The binder covered a largely nonpolar surface of 7,8-dihydro-8-oxoguanine triphosphatase from Bacillales, running from two helices across neighboring strands to a segment near the C-terminus. The structures were modeled, so every binding effect reported here is a prediction rather than a measurement.

Target sequence: MFNYTICFIRQGDKLLLINRVKAPNMGLWNGVGGKLEPGETLLRGIAREIHEETGLTLSEASIQPAGVVRWVSGSYDSGMYVFYSELPEEQQQLATPLAVSEGILMWHNIAWVLDEQNEGVAHNLKYFLPDVLAGTYSLEHIFTYNDQDQLTDYRAEKLQPYAHTRP

Starting sequence of the 70-residue minibinder: MREKIEKLLDHFIERVEIEFLKEVLEELKEEYIEEALKSGSDDPLEEARKKAKKAIKKMEPDREDMSFLD

The binder's second helix lay along target Thr41 to Arg44 and Glu60 to Val68, while its third helix and flanking loops reached Gln64, Pro65, Tyr137, Ser138 and the region around Pro161. Each mutant was made from the current lead, initially the starting design. All changes were in the binder.

## Mutant 1: M59W

Met59, in the binder's third helix, rested on target Pro65. Predicted binding after M59W was worse than that of the current lead. Tryptophan still met Pro65, but binder Pro61 lost target Ser138, suggesting that the bulky ring displaced the adjoining loop.

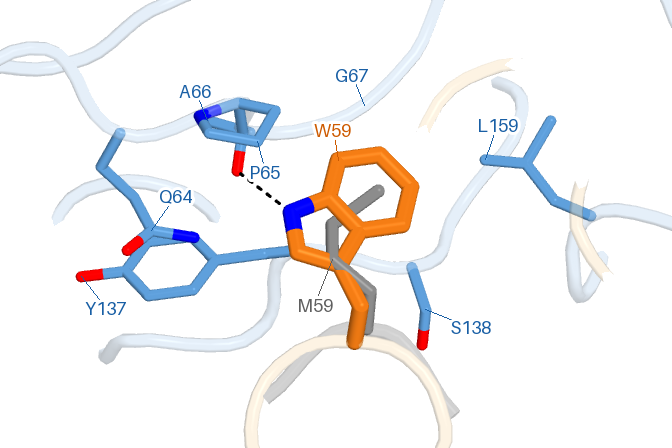
M59W near target Gln64, Pro65 and Ser138, with the old side chain gray, the new one orange and target residues blue. Dashes in these pictures mark polar contacts in a single prediction; some don't hold up in repeat predictions, and the text doesn't count them.

## Mutant 2: E19P and K58E

Binder Glu19, opening the second helix, touched target Tyr162 and Thr165; binder Lys58 hydrogen-bonded to target Gln64 and lay against Tyr137. One would expect this mutant to bind about as tightly as the current lead. Pro19 retained only Thr165 and Glu58 only Tyr137, while binder Asp62 reached target Lys158. Gains and losses may have canceled.

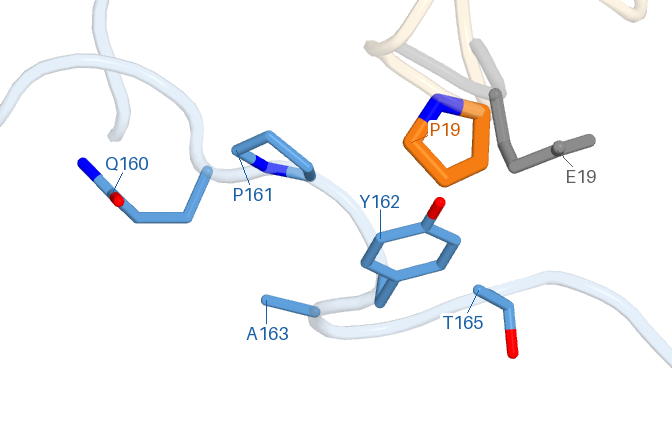
E19P beside target Pro161, Tyr162 and Thr165.

## Mutant 3: F20N

Binder Phe20 sat among target Leu42, Pro65, Gly67, Val68, Tyr81 and Phe83. Incorporating F20N was predicted to reduce affinity sharply. No reliable complex emerged, probably because a small polar amide could not fill this hydrophobic pocket.

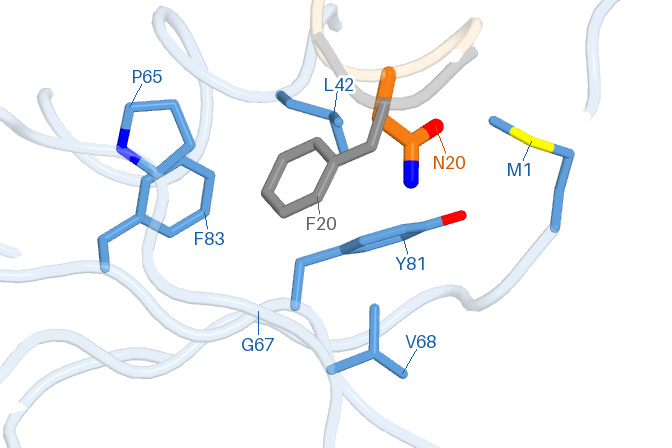
F20N amid target Leu42, Pro65, Val68, Tyr81 and Phe83.

## Mutant 4: K58A

Lys58, in the binder's third helix, engaged target Gln64 and Tyr137. Modeled binding after K58A was better, and this mutant became the current lead. Alanine only grazed target Gln64, Tyr137 and Ser138. Contacts did not explain the gain, although immobilizing a flexible lysine may have cost more than its hydrogen bond returned.

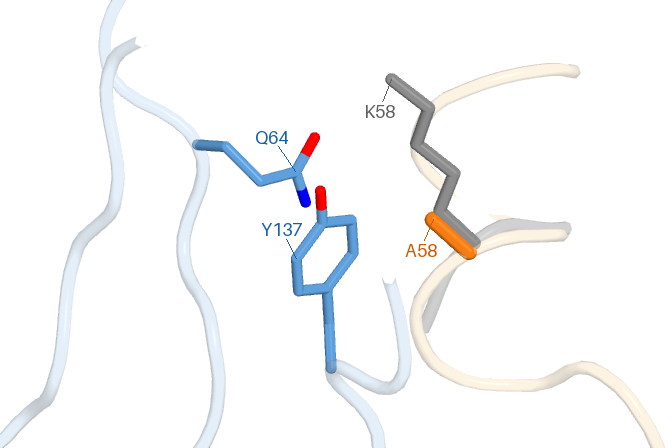
K58A next to target Gln64 and Tyr137.

## Mutant 5: E17D and E19Q

Binder loop residue Glu17 skimmed target Pro161 and Tyr162, and binder Glu19 leaned on Tyr162. One would expect this mutant to bind far more weakly than the current lead. Its placement was uncertain, and the modest original contacts did not account for so large an effect from two conservative changes.

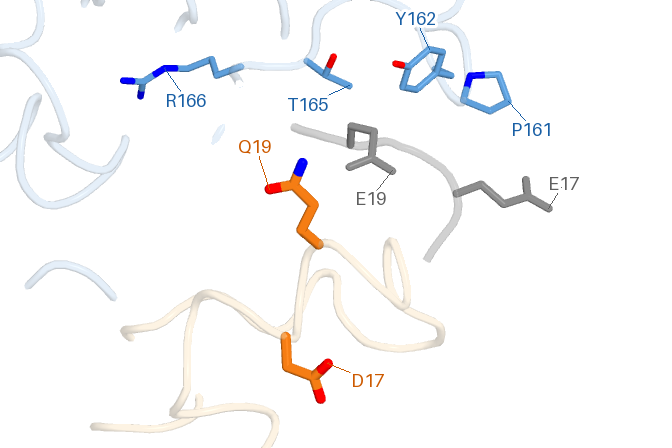
E17D and E19Q, overlaid on the earlier design's pose, near target Pro161 and Tyr162.

## Mutant 6: E27F and E31F

Binder Glu27 hydrogen-bonded to target Thr41 and the backbone of Leu42, Leu43 and Arg44; binder Glu31 brushed target Ser59, Glu60 and Ala61. Incorporating both phenylalanines was predicted to lower affinity greatly. No dependable pose was found. Phenylalanine cannot replace those hydrogen bonds, a plausible cause, although the changes were not separated.

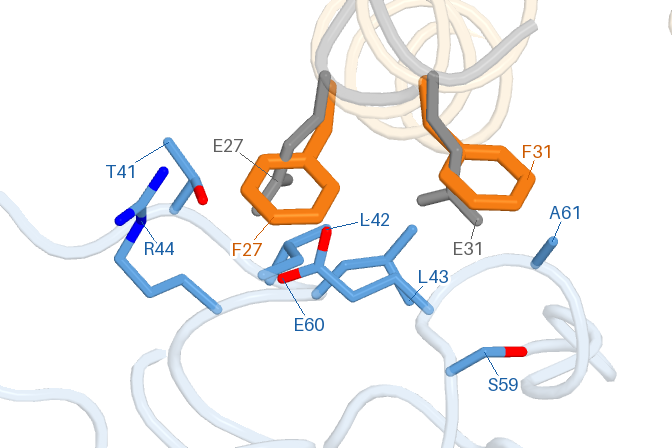
E27F and E31F facing target Thr41 to Arg44 and Ser59 to Ala61.

## Mutant 7: D62E

Binder loop residue Asp62 formed a salt bridge with target Lys158. Computed binding after D62E was on par with that of the current lead, which was retained. The longer glutamate scarcely reached Lys158, implying that this ion pair contributed little.

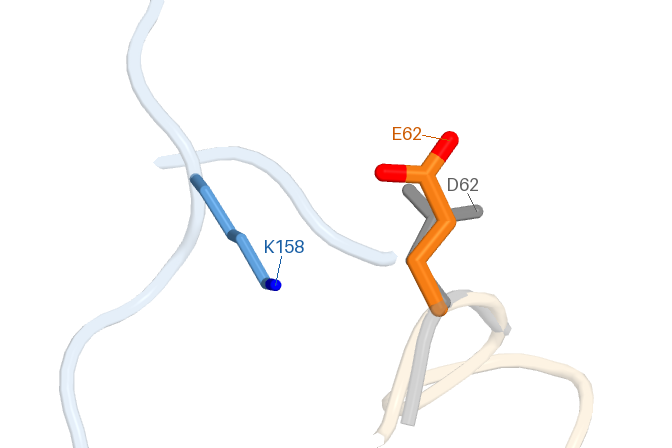
D62E beside target Lys158.

## Mutant 8: E17L and A58V

Binder Glu17 lightly touched target Pro161 and Tyr162, as binder Ala58 did target Gln64, Tyr137 and Ser138. One would expect the double mutant to bind much more weakly. The complex could not be modeled with confidence. Branched valine may have disturbed the helix, or leucine the loop; neither was tested alone.

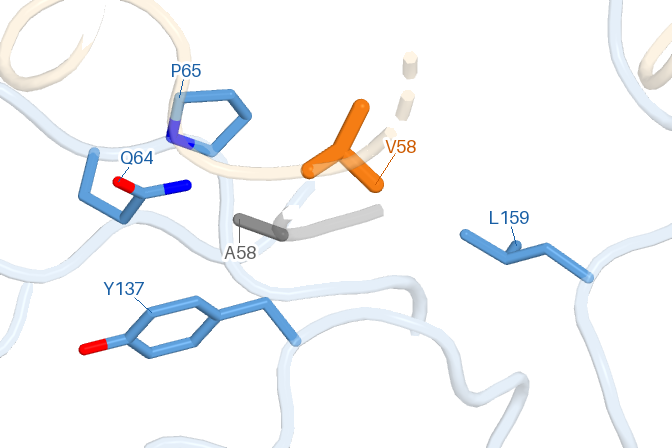
A58V, superimposed on the earlier design's pose, near target Gln64, Pro65 and Tyr137.

## Mutant 9: K50Y

Lys50, in the binder's third helix, had no persistent contact with the target. Incorporating K50Y was predicted to cut affinity severely. No trustworthy binding mode remained. Interface contacts offered no explanation, though an effect on the binder's own fold was possible.

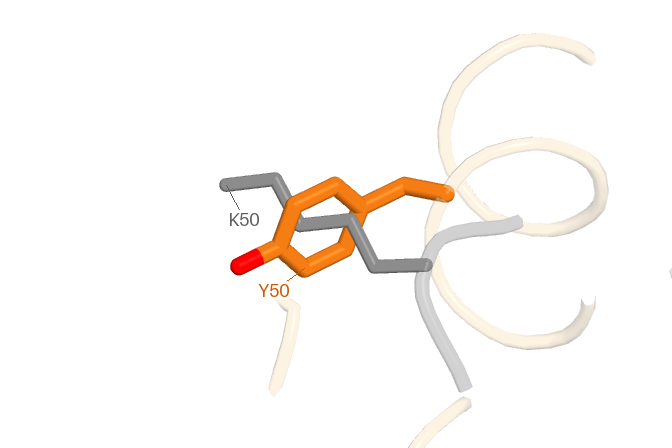
K50Y laid onto the earlier design's pose, with no target residue close enough to be drawn.

## Mutant 10: E23I and L28D

Binder Glu23 lay on target Leu42 and paired with Arg166, while binder Leu28 covered target Leu43, Glu60 and Ala61. Predicted binding after these changes was far worse than that of the current lead. The pose was unresolved. Aspartate would put charge against a leucine and near another acid, but the isoleucine could also have contributed.

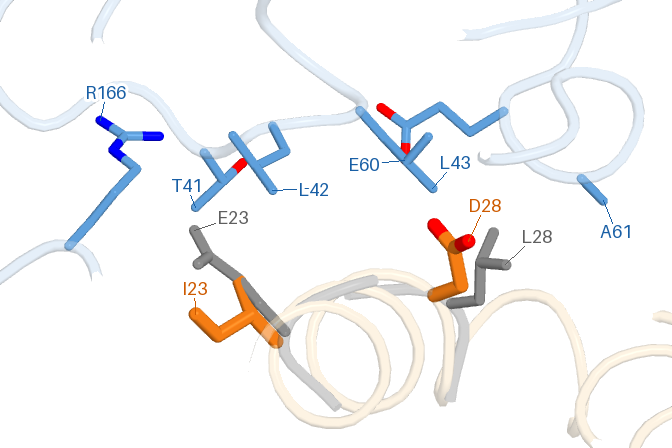
E23I and L28D, overlaid on the earlier design's pose, near target Leu42, Leu43, Glu60 and Arg166.

## Mutant 11: E27M

Binder Glu27 hydrogen-bonded to target Thr41 and the following backbone, despite sitting near the like-charged target Glu60. One would expect E27M to bind far more weakly. It gave no credible pose. Methionine has similar reach but no carboxylate, suggesting that capping this target helix mattered more than relieving repulsion.

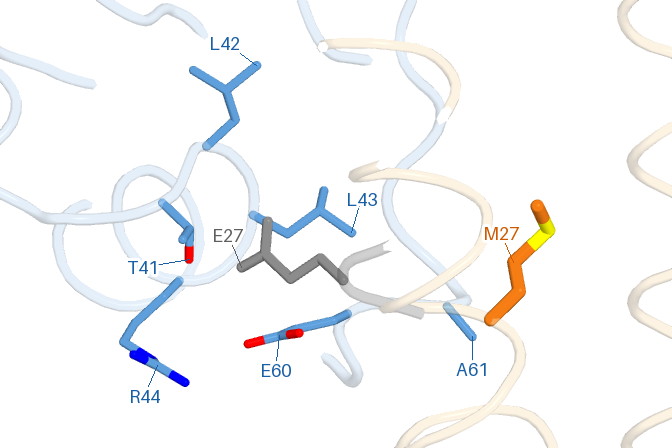
E27M, placed on the earlier design's pose, beside target Thr41 to Arg44 and Glu60.

## Mutant 12: E23P

Glu23, within the binder's second helix, contacted target Leu42 and Arg166. Incorporating E23P was predicted to reduce affinity drastically. The binder could not be reliably positioned. Proline lacks a backbone amide hydrogen and probably distorted the helix between binder Phe20 and Glu27.

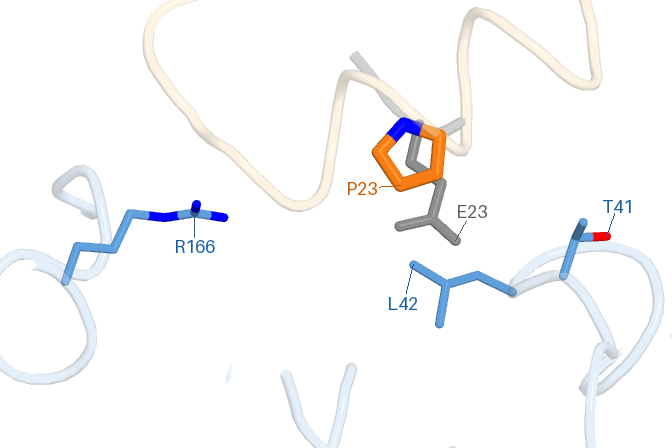
E23P near target Thr41, Leu42 and Arg166.

## Mutant 13: E19P and E23Q

Binder Glu19 rested on target Tyr162, and binder Glu23 met target Leu42 and Arg166. Modeled binding after both changes was better, making this mutant the current lead. Pro19 kept Tyr162, Gln23 kept Leu42 without the salt bridge, and binder Glu27 gained packing against Leu42. Proline often suits a helix's first turn and may have steadied it, although the pair did not isolate either change.

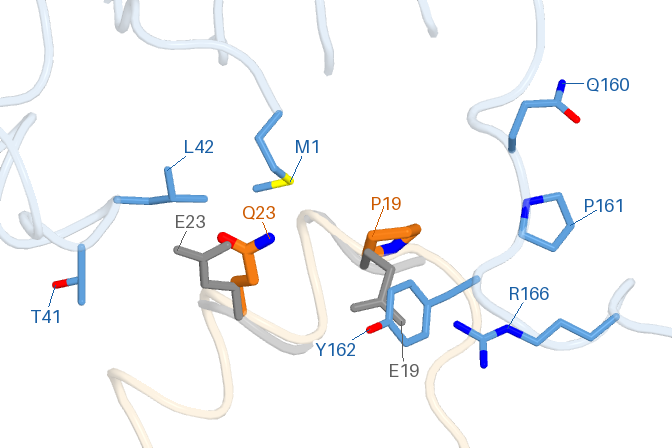
E19P and E23Q with target Leu42, Pro161, Tyr162 and Arg166.

## Mutant 14: A55L

Ala55, in the binder's third helix, made no lasting target contact. One would expect A55L to bind more tightly than the current lead, which it replaced. Leucine reached target Pro65, probably extending the nonpolar cover provided by binder Phe20, Val24 and Met59.

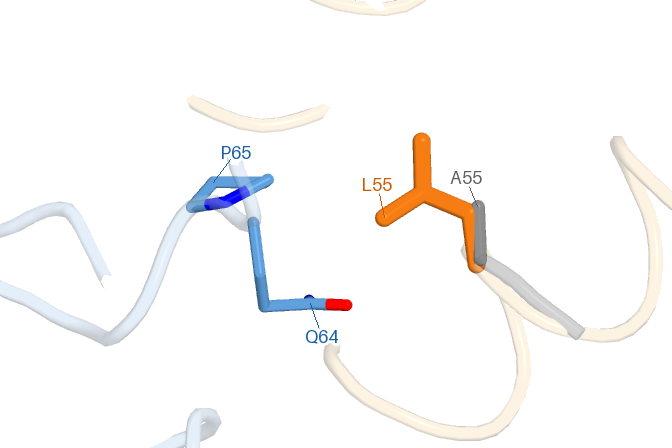
A55L beside target Gln64 and Pro65.

## Mutant 15: L28S

Leu28, in the binder's second helix, nestled against target Leu43, Glu60 and Ala61. Incorporating L28S was predicted to weaken affinity greatly. Serine made only glancing contact with Leu43, and binder Glu27 lost its hydrogen bond to the target Arg44 backbone. Leucine apparently both filled this patch and helped position its neighbor.

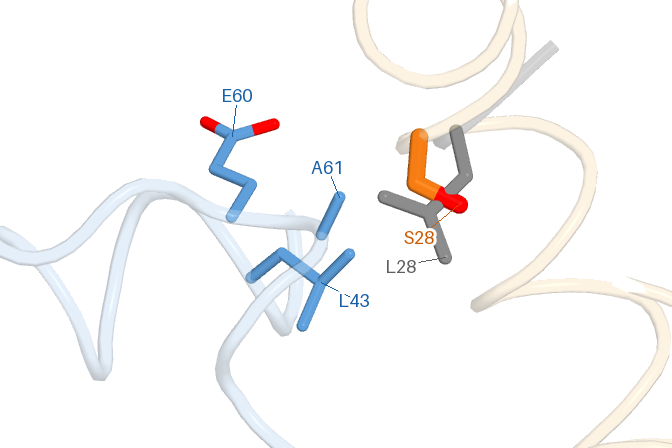
L28S facing target Leu43, Glu60 and Ala61.

## Mutant 16: Q23E

Binder Gln23 lay against target Leu42. Computed binding after the reversion Q23E matched that of the current lead, so glutamine stayed. Glutamate kept this contact, although binder Glu27 no longer packed against Leu42. Charge here seemed unimportant, pointing indirectly to Pro19 as the source of the gain in mutant 13.

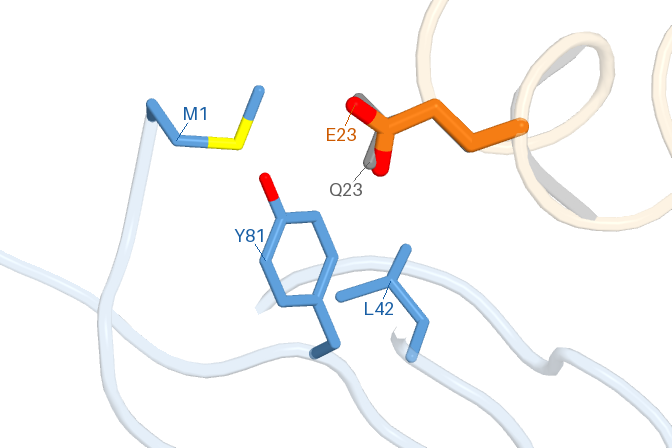
Q23E near target Met1, Leu42 and Tyr81.

## Mutant 17: P19W

Binder Pro19 touched target Pro161 and Tyr162. One would expect P19W to bind about as tightly as the current lead, and proline was kept. Tryptophan instead met target Met1, Leu42 and Tyr81, while binder Ile18 lost target Gln160. One nonpolar patch appeared to have been traded for another.

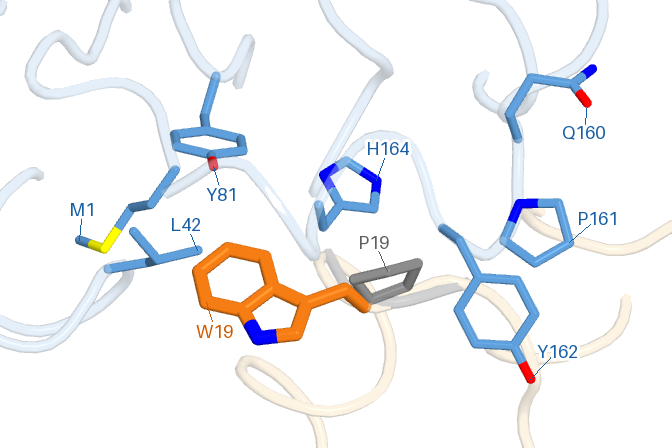
P19W among target Met1, Leu42, Tyr81, Pro161 and Tyr162.

## Mutant 18: A58Y and P61L

Binder Ala58 grazed target Gln64, Tyr137 and Ser138, and binder loop residue Pro61 rested on Ser138. Incorporating both changes was predicted to reduce affinity substantially. Tyr58 lay against target Tyr137, but Leu61 hardly touched Ser138, and binder Glu27 lost its bond to the target Arg44 backbone. Added bulk or a looser loop may have shifted the binder.

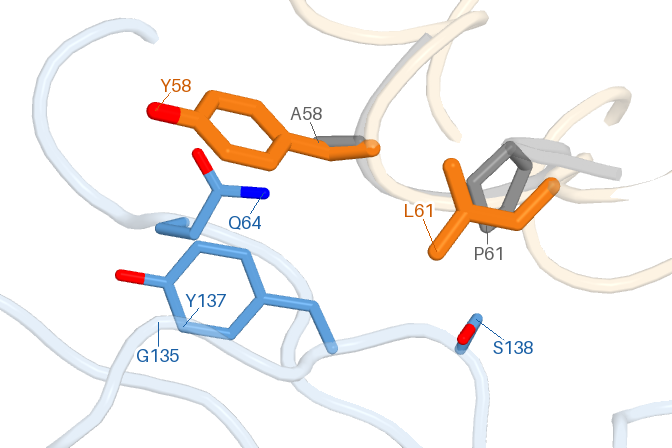
A58Y and P61L near target Gln64, Tyr137 and Ser138.

## Mutant 19: L28W

Binder Leu28 occupied the patch formed by target Leu43, Glu60 and Ala61. Predicted binding after L28W was far worse than that of the current lead. Tryptophan added contacts with target Ile63 and Pro65 and a hydrogen bond to the Glu60 backbone. However, binder Val24 lost target Leu43, and binder Glu27 lost its bonds to target Thr41 and Arg44, suggesting that the ring pried the helix away.

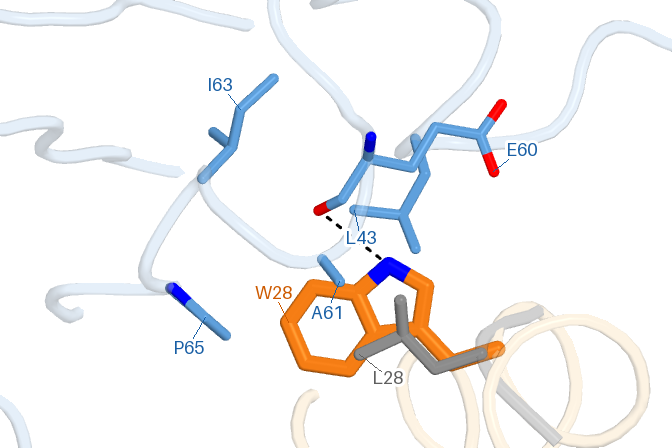
L28W against target Leu43, Glu60, Ala61, Ile63 and Pro65.

## Final design and target preferences

The best design was mutant 14, carrying E19P, E23Q, A55L and K58A. Its interface was modeled confidently, and it was predicted to bind far better than the starting design.

Final sequence: MREKIEKLLDHFIERVEIPFLKQVLEELKEEYIEEALKSGSDDPLEEARKKAKKLIKAMEPDREDMSFLD

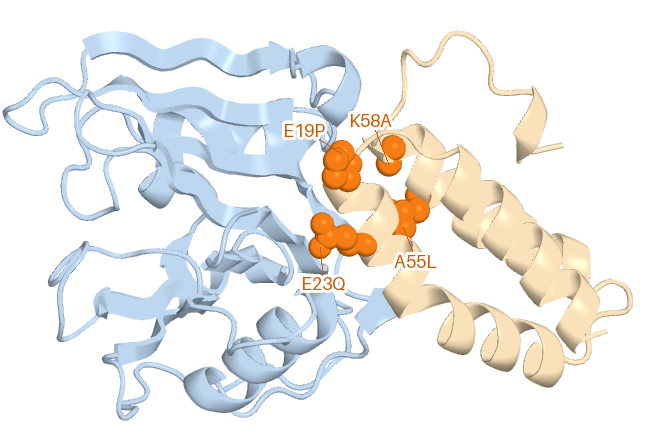
The final complex, with the target pale blue, the binder pale orange and side chains differing from the start as orange spheres.

The predictions favored an interface carried by the binder's second helix: aromatic Phe20 in the pocket by target Tyr81 and Phe83, the Glu27 carboxylate capping target Thr41 to Arg44, and medium-sized, nonpolar Leu28 against target Leu43. They also favored covering target Pro65 with binder Leu55 and Met59, and a small residue at binder position 58. Proline or tryptophan suited binder position 19, and glutamine or glutamate position 23; salt bridges to target Lys158 and Arg166 seemed dispensable.

The models disfavored small polar residues at binder positions 20 and 28, nonpolar replacements for Glu27, proline at 23, tyrosine at 50, and tryptophan at 28 or 59. Added bulk was favored where it filled a gap without dislodging existing contacts.